Substitutions in a minibinder against immunity protein Imm1

The site on Imm1, an immunity protein from Micromonosporaceae, posed a problem of mixed chemistry. Aromatic and aliphatic side chains lay among charged groups and exposed loop backbone, so a binder had to cover greasy surface without stranding polar atoms. The starting design, a 64-residue minibinder with three helices, met this surface mainly through its first helix. All structures and binding effects were computed, and none was measured.

Target sequence (possibly a single domain): MSYVVTWGRGNRRPGSTIAEVDTALNDAAASGVPQVVGIYPPQHLAGDASPWDAPLPPALQIGVGHPDRSFVLWLGPEGGIGVEADAPPWPDGTPDIAFDYGGDAVFAGPDRARVTPDTARQAAREFVRTGQRPTCVQWTSDQ

Starting binder: NKEVINKLLFDTIMRLFHLNKKERKEFLKRLKEIMEDDSLSDEEKIEELKKVKEEIKEIMRERQ

A model of the two together, with the target as the first chain:
């Protein structure tokens, strides 16, 4: 499968192999703030099809760069938020984590940031390998 | 043109996954109304989509 890994203000990297994905995610993690990383089929970025008129191939978003917590969002028809069964509990009183999305903050708290960084990376690797919703996490509807 | 609209629409929709489900549905309805409004030129659709994107960003800034 051929994917583009995107983050921040215009970063685009190849993500067709595990090594390419790992390199892109390492670069995103080194950016200095936590990032929303999109892993998209090239068709999503080309602008030659309306997402309204036909289903686009599925995509994945993950958080990268926070030391303890991340998220996985499935951008396919079934949707979902990734859940890691053995993730440590959210510490009481800990604020939501800010992730940069194209220069703006989005926030992920205990209802969304439900995986460790290593598990988010495993999900990204599996997605690039299979083109399917990752099986290394459990999935629930977002609320 | 159409390419600009499609890219902007995609970016806006992807941002909606960071809102709750109710908010995402409401914004998707607004996007549909913009895209199906035959009285809007392509340039007017672009401007309306940019307004929606800015509203989403403002919600994110205010929720923290």
């Amino acid at each position: 499968m051929s994917y583009v890994v995107t983050w921040g203000r215009g970063n685009r990297r190849p993500g067709s192999t595990i090594a390419e994905v790992d390199t892109a995610l390492n670069d995103a993690a080194a950016s200095g703030v936590p990032q929303v990383v999109g892993i998209y089929p090239p068709q999503h970025l080309a602008g030659d099809a309306s997402p309204w008129d036909a289903p686009l191939p599925p995509a994945l978003q993950i958080g990268v760069g926070h030391p303890d917590r991340s998220f996985v969002l499935w951008l396919g028809p079934e949707g979902g938020i990734g859940v890691e069964a053995d993730a440590p509990p959210w510490p009481d009183g800990t604020p939501d984590i800010a992730f940069d999305y194209g220069g703006d903050a989005v926030f992920a708290g205990p209802d969304r940031a439900r995986v460790t960084p290593d598990t988010a990376r495993q999900a990204a690797r599996e997605f690039v390998r299979t083109g399917q919703r990752p099986t290394c996490v459990q999935w629930t509807s977002d609320q | 043109n159409k390419e600009v609209i499609n890219k902007l629409l995609f970016d806006t929709i992807m941002r909606l996954f960071h809102l709750n489900k109710k908010e995402r549905k409401e914004f998707l309805k607004r996007l549909k109304e913009i895209m199906e409004d035959d009285s809007l030129s392509d340039e007017e659709k672009i401007e309306e989509l940019k307004k929606v994107k800015e509203e989403i960003k403002e919600i994110m800034r205010e929720r923290q």

Each mutant was compared with the template, meaning the best design up to that point. All substitutions were in the binder, and residues of Imm1 are marked as the target's.

1. Predicted affinity following N6->D/L19->M/R61->Q turned out lower. In helix 1, N6 had hydrogen-bonded to the backbone of target G47 and lain against target A49 and S50, whereas D6 only touched G47. Aspartate lacks the amide's donor group, which may explain the lost bond. M19 kept the backbone bond to target R112, and position 61 remained peripheral.

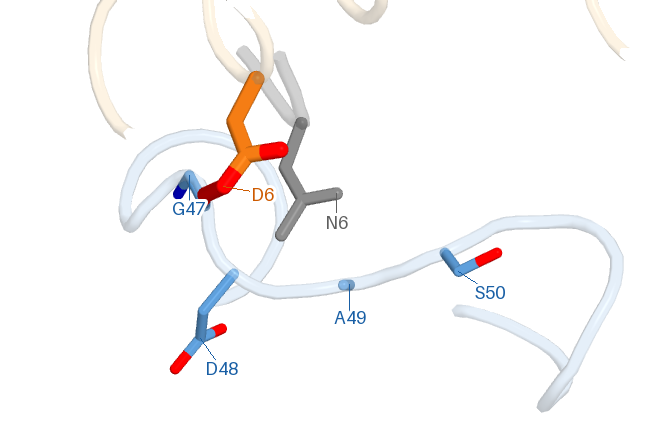
N6->D beside target G47, D48, A49 and S50, with the old side chain gray, the new one orange and target residues blue. The close-ups each come from a single predicted structure, whose polar contacts are dashed; the text follows the consensus of the predictions, so the two can differ.

2. When the binder took on E3->D/F10->S/Q64->Y, its modelled engagement was severely impaired. The F10 ring in helix 1 had rested on target Y40 and H44. Serine bonded to that histidine's backbone but probably left too much surface uncovered. D3 lost touch with target G47, while the terminal Y64 added a contact with target D96.

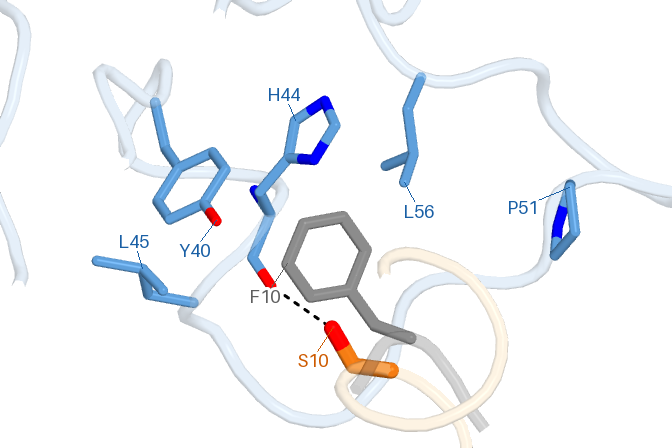
F10->S with target Y40, H44, L45, P51 and L56.

3. Introducing L9->Y/D11->H/R15->E was predicted to lower binding sharply. No reliable complex emerged, so only the old contacts could be read. L9 had covered target P51 and W52, and R15 had lain on target Y101 while forming a salt bridge with target D104. Glutamate there would set acid against acid, a plausible cause, although all three helix 1 changes came together.

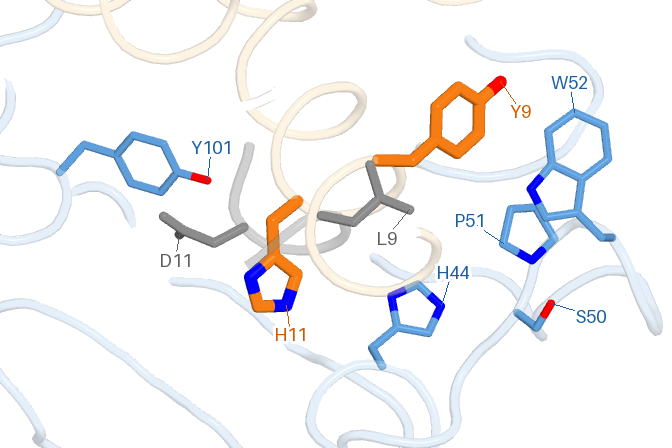
L9->Y and D11->H with target H44, P51, W52 and Y101.

4. The binder was altered by K7->T/L9->Q/N20->F, and its computed grip stayed about as it was. Q9 still lay on target P51 and W52 and added a hydrogen bond to the tryptophan, suggesting that this position could accept a polar group. T7 only grazed target A46 and G47, where lysine had packed, while F20 settled against target Q143. The template was retained.

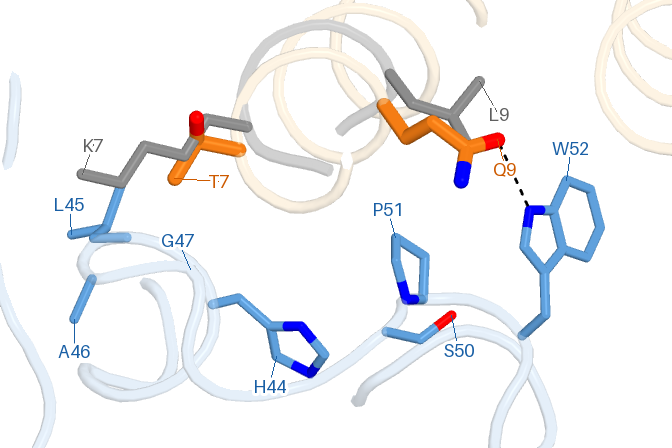
L9->Q and K7->T with target A46, G47, P51 and W52.

5. The R15->A/F17->V/L19->M/R24->W mutant was expected to bind far worse. It could not be placed on the target with confidence. The substitutions removed the cations that had paired with target D104 (R15) and D142 (R24, in helix 2), along with the F17 ring that had covered target L75. Any of these losses could have contributed.

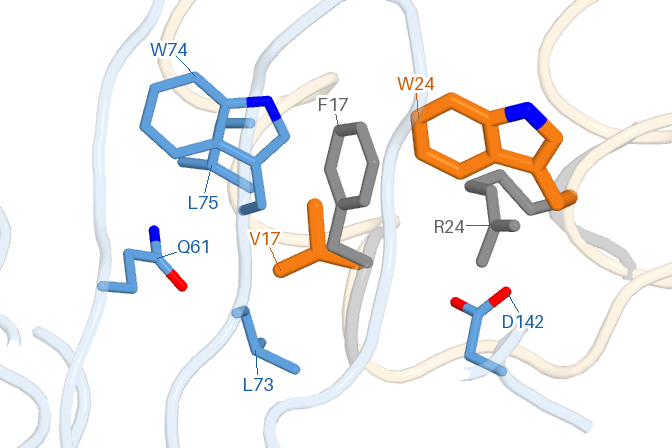
F17->V and R24->W, laid onto the template's pose, with target L73, W74, L75 and D142.

6. K7->E/L19->E/K21->E left the predicted hold much looser than the template's, with no dependable binding geometry. K7 had touched target A46 and G47, the backbone of loop residue L19 had bonded to target R112, and K21 had sat near target D142 and Q143. Added negative charge may have been repelled by a surface already carrying target D48, D104 and D142.

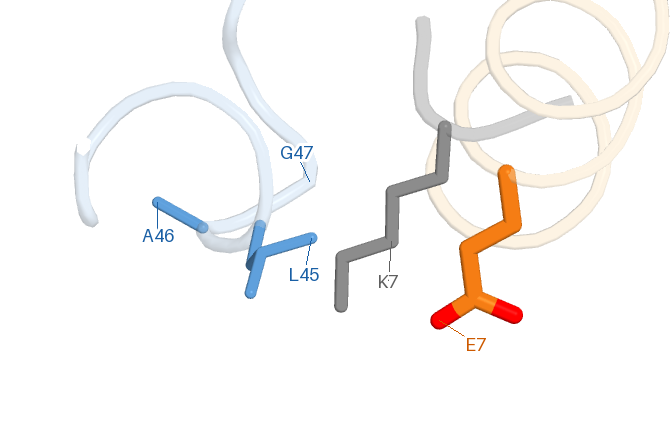
K7->E with target L45, A46 and G47.

7. Computed affinity following V4->A/M14->Q/N20->T/K21->L turned out higher, and this mutant became the template. In helix 1, M14 had packed only on target L75. Q14 kept that contact, reached target Y40 and bonded through its backbone to target Q61. An amide of about methionine's length plausibly suited this partly polar spot. A4 had no lasting contact, and T20 and L21 only brushed the target's C-terminus. Position 14 was thus the likeliest contributor, though it was not tested alone.

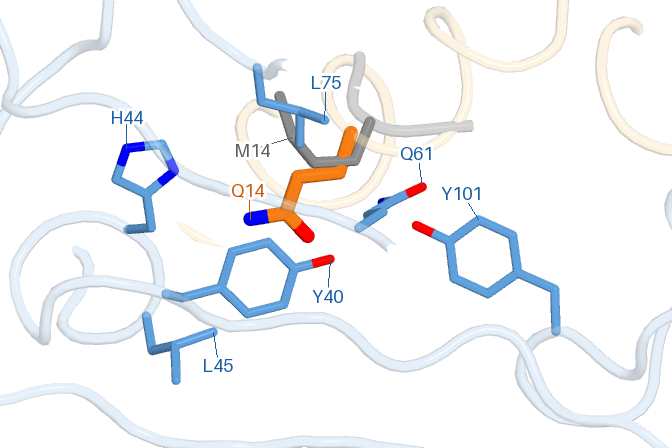
M14->Q with target Y40, H44, Q61 and L75.

8. With F17->G/L21->K/K32->E/Q64->R, the binder's engagement was predicted to be impaired. G17, at the end of helix 1, kept the backbone bond to target R112 but had no side chain to cover target L75, which Q14 also left. Exposing that leucine, and perhaps loosening the helix with glycine, offered a reasonable explanation. E32 and R64 kept their contacts with target W52 and F107, respectively, and K21 packed on target Q143.

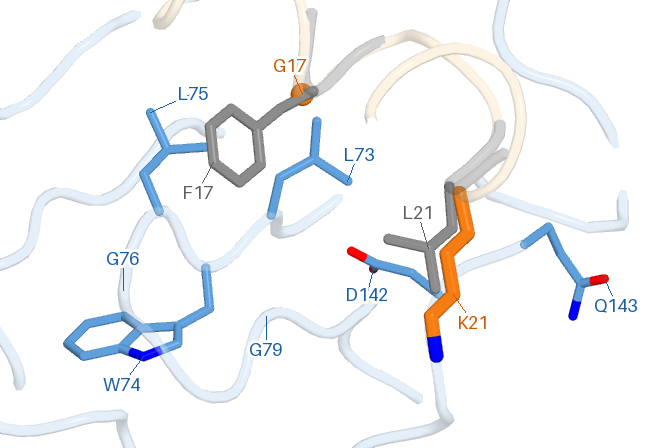
F17->G and L21->K with target L73, L75, D142 and Q143.

9. Introducing F17->Y/K29->E/K57->R lowered predicted binding. Y17 spread across target L73, L75 and G76 but lost the backbone bond to target R112. In helix 3, R57 preserved the salt bridge with target D104, and E29 made no steady contact. Binder E3 and N6 also lost contacts with target G47 and A49, respectively. These shifts did not single out a cause.

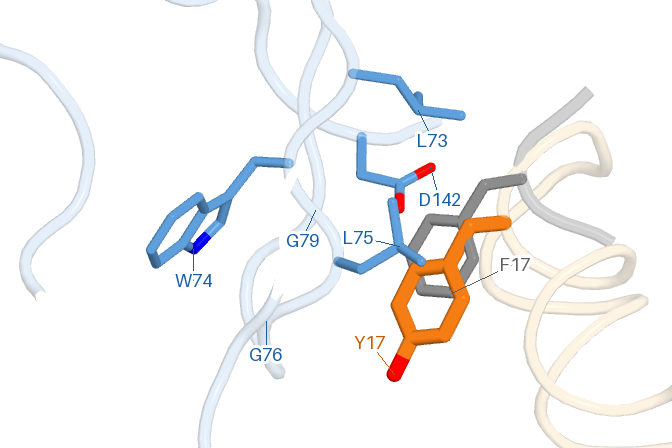
F17->Y with target L73, W74, L75 and G76.

10. The binder was altered by F10->L/F17->Y/L28->M, and its modelled grip was essentially kept. L10 held the contacts with target H44 and L56, exchanging target S50 and P51 for A49, so an aromatic ring seemed dispensable there. Y17 again traded the bond to target R112 for wider packing, and M28 reached target W52. Gains and losses may have cancelled, and the template stayed.

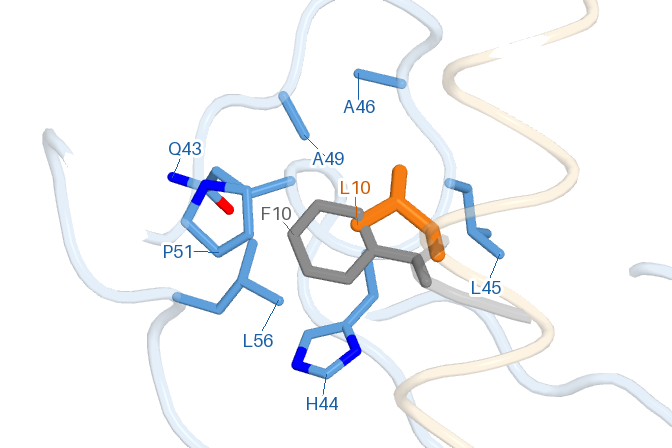
F10->L with target H44, A49, P51 and L56.

11. The Q14->M/F17->E/L21->K/M60->Y mutant bound worse in the prediction. M14 and E17 kept their predecessors' contacts, and Y60 added target Y101 to its contact with target V106, so the substituted positions showed no obvious loss. One possibility was the cost of holding a carboxylate against nonpolar target L75. Elsewhere, binder F10 slipped off target S50 and L56, and binder E3 approached the like charge of target D48.

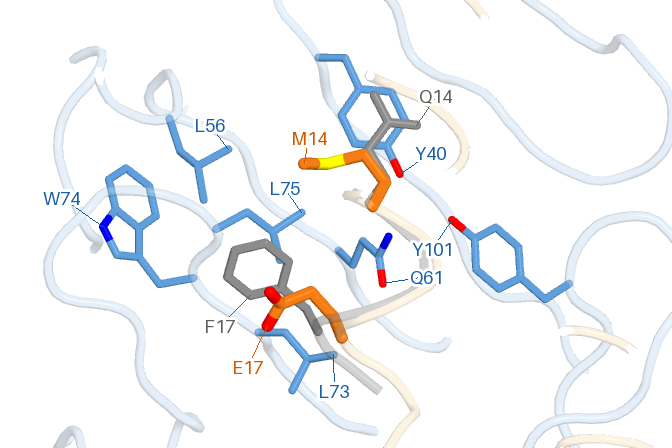
Q14->M and F17->E with target Y40, Q61, L73 and L75.

12. F10->R/L21->W/M35->Q left the computed hold looser than the template's. R10 donated hydrogen bonds to the backbone of target Q43, A46 and A49 and still touched target P51 and L56, but no longer packed on target H44. The new bonds may not have repaid the cost of stripping water from a charged group. Q35 added a bond to target S50 and W21 rested on target Q143, while binder Q14 exchanged its bond to target Q61 for one to H44.

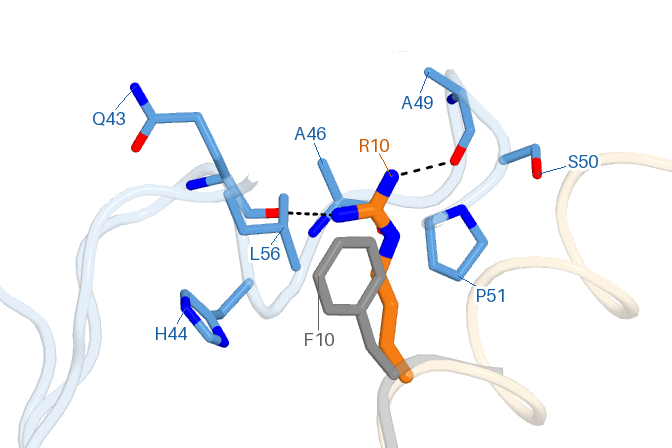
F10->R with target Q43, H44, A46, A49, P51 and L56.

13. Predicted affinity following F10->L/K50->E/K57->R turned out higher, and the mutant was carried forward as the template. L10 fitted against target H44, P51 and L56, R57 maintained the salt bridge with target D104, and E50 had no steady partner. Binder Q14 gained a bond to the backbone of target H44, and binder L21 paired backbone to backbone with target Q143. A smaller hydrophobe at position 10 may have let the binder settle differently. However, L10 and R57 had each appeared earlier without a gain, so no single substitution could be credited.

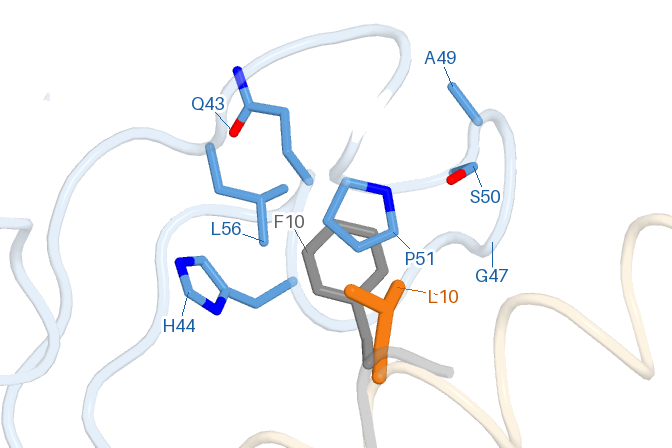
F10->L with target H44, S50, P51 and L56.

14. Once the binder took on F17->H/L19->F/Q64->L, its expected engagement was greatly impaired. H17 kept both the packing on target L75 and the backbone bond to target R112, and L64 stayed on target F107. F19, however, lost the loop's own bond to target R112. A displaced loop and a more polar ring over the leucine were plausible costs, though the contact changes looked small for so large a drop.

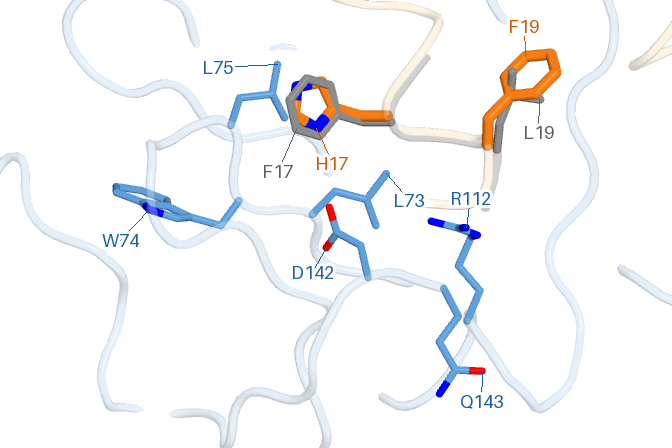
F17->H and L19->F with target L73, L75, R112 and Q143.

15. Introducing Q14->P/F17->Y/I56->V lowered modelled binding steeply. P14 touched target L75 but gave up the packing on target Y40 and the bonds to target H44 and Q61. Proline also lacks a backbone NH and probably distorted helix 1, whose L9 and H18 lost target W52 and V106, respectively. Y17, tolerated in mutant 10, here bonded to both target G76 and R112, and V56 lay outside the interface, leaving proline the main suspect.

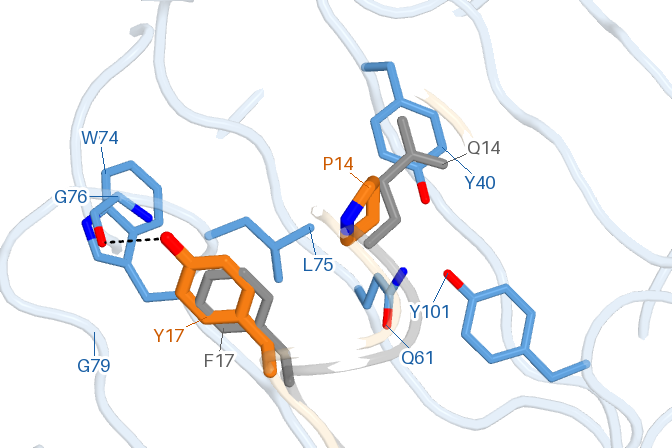
F17->Y and Q14->P with target Y40, Q61, W74, L75 and G76.

16. The binder was altered by N6->D/R57->Y/M60->Y, and its predicted grip was loosened considerably. As in mutant 1, D6 failed to bond to the backbone of target G47, and this time it lay against acidic target D48. Y57 still touched target D104 but could not form a salt bridge, while Y60 stayed on target V106. Poorer charge matching at both ends of the interface was a likely explanation.

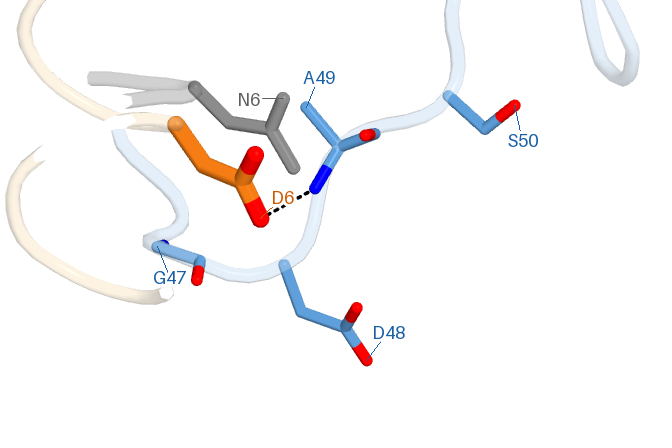
N6->D with target G47, D48, A49 and S50.

17. The D11->S/R15->M/L19->P/Q64->I mutant was computed to bind far worse and yielded no trustworthy placement. Methionine could imitate the aliphatic stem of R15 on target Y101, but not its charge at target D104. Proline may also have bent the loop that bonded to target R112. D11 had merely skimmed target Y101, and Q64 had rested on target F107.

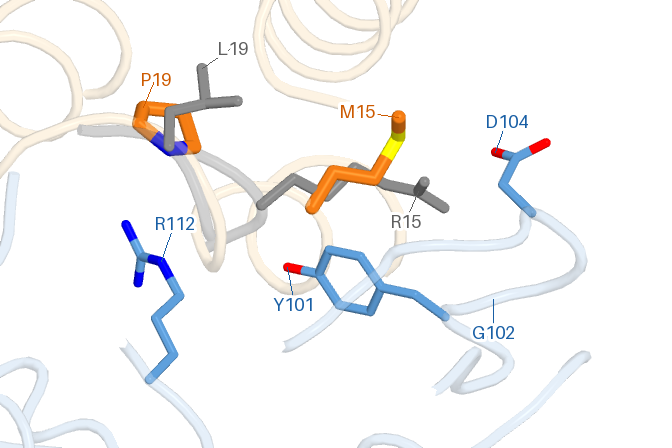
R15->M and L19->P with target Y101, G102, D104 and R112.

18. L9->I/R15->N/H18->F left the predicted hold far looser than the template's. I9 retained target P51 and W52, and N15 touched target Y101 but lost the salt bridge with target D104. F18 occupied the histidine's pocket among target V36, F71, L73, Y101 and V106, yet could not replace its hydrogen bond to target Q61. The backbone bond to target R112 shifted from L19 to F18. Preserved packing apparently did not compensate for the lost polar pairings.

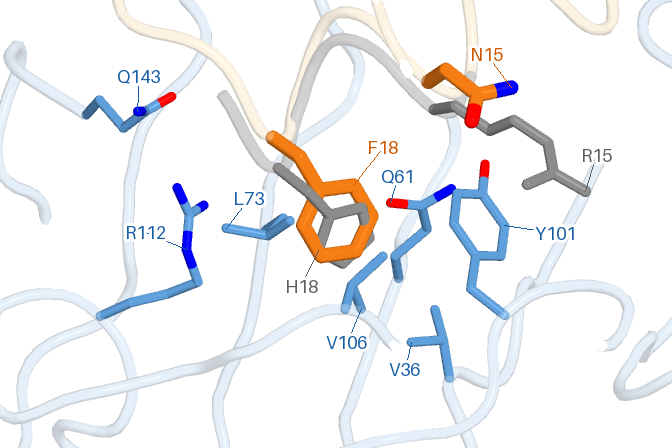
H18->F and R15->N with target V36, Q61, L73, Y101, V106 and R112.

Mutant 13 was the best design overall, carrying V4->A/F10->L/M14->Q/N20->T/K21->L/K50->E/K57->R. It was predicted to bind far better than the starting design, with a confidently modelled interface.

Final binder: NKEAINKLLLDTIQRLFHLTLKERKEFLKRLKEIMEDDSLSDEEKIEELEKVKEEIREIMRERQ

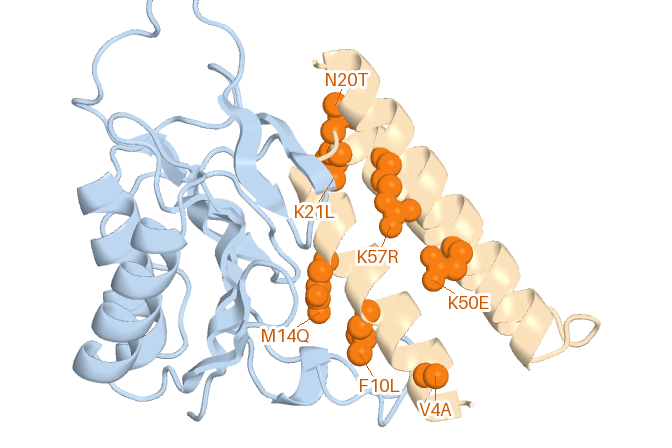
The final complex, with the target pale blue, the binder pale orange and side chains that differ from the start as orange spheres.

The predictions favored a first helix that combined nonpolar cover with matched polar groups, although substitutions always came in combination and each preference remained an inference. The most consistent signal was for arginine at binder position 15, against target Y101 and D104, since every mutant lacking it fared far worse. A cation at position 57 supported the same aspartate. Histidine at 18 both filled a hydrophobic pocket and bonded to target Q61, while asparagine at 6 and glutamine at 14 supplied amides to the target backbone at G47 and H44. Position 10 suited leucine or phenylalanine, and position 17 phenylalanine or possibly tyrosine over target L75. Leucine at 19 kept the loop backbone on target R112, and position 9 accepted leucine or glutamine against target P51 and W52.

The predictions disfavored acids facing the target's aspartates, small or charged side chains at positions 10 and 17, and proline in helix 1 or the loop after it. Extra hydrogen bonds or larger rings did not reliably help when existing packing or a matched polar pair was given up.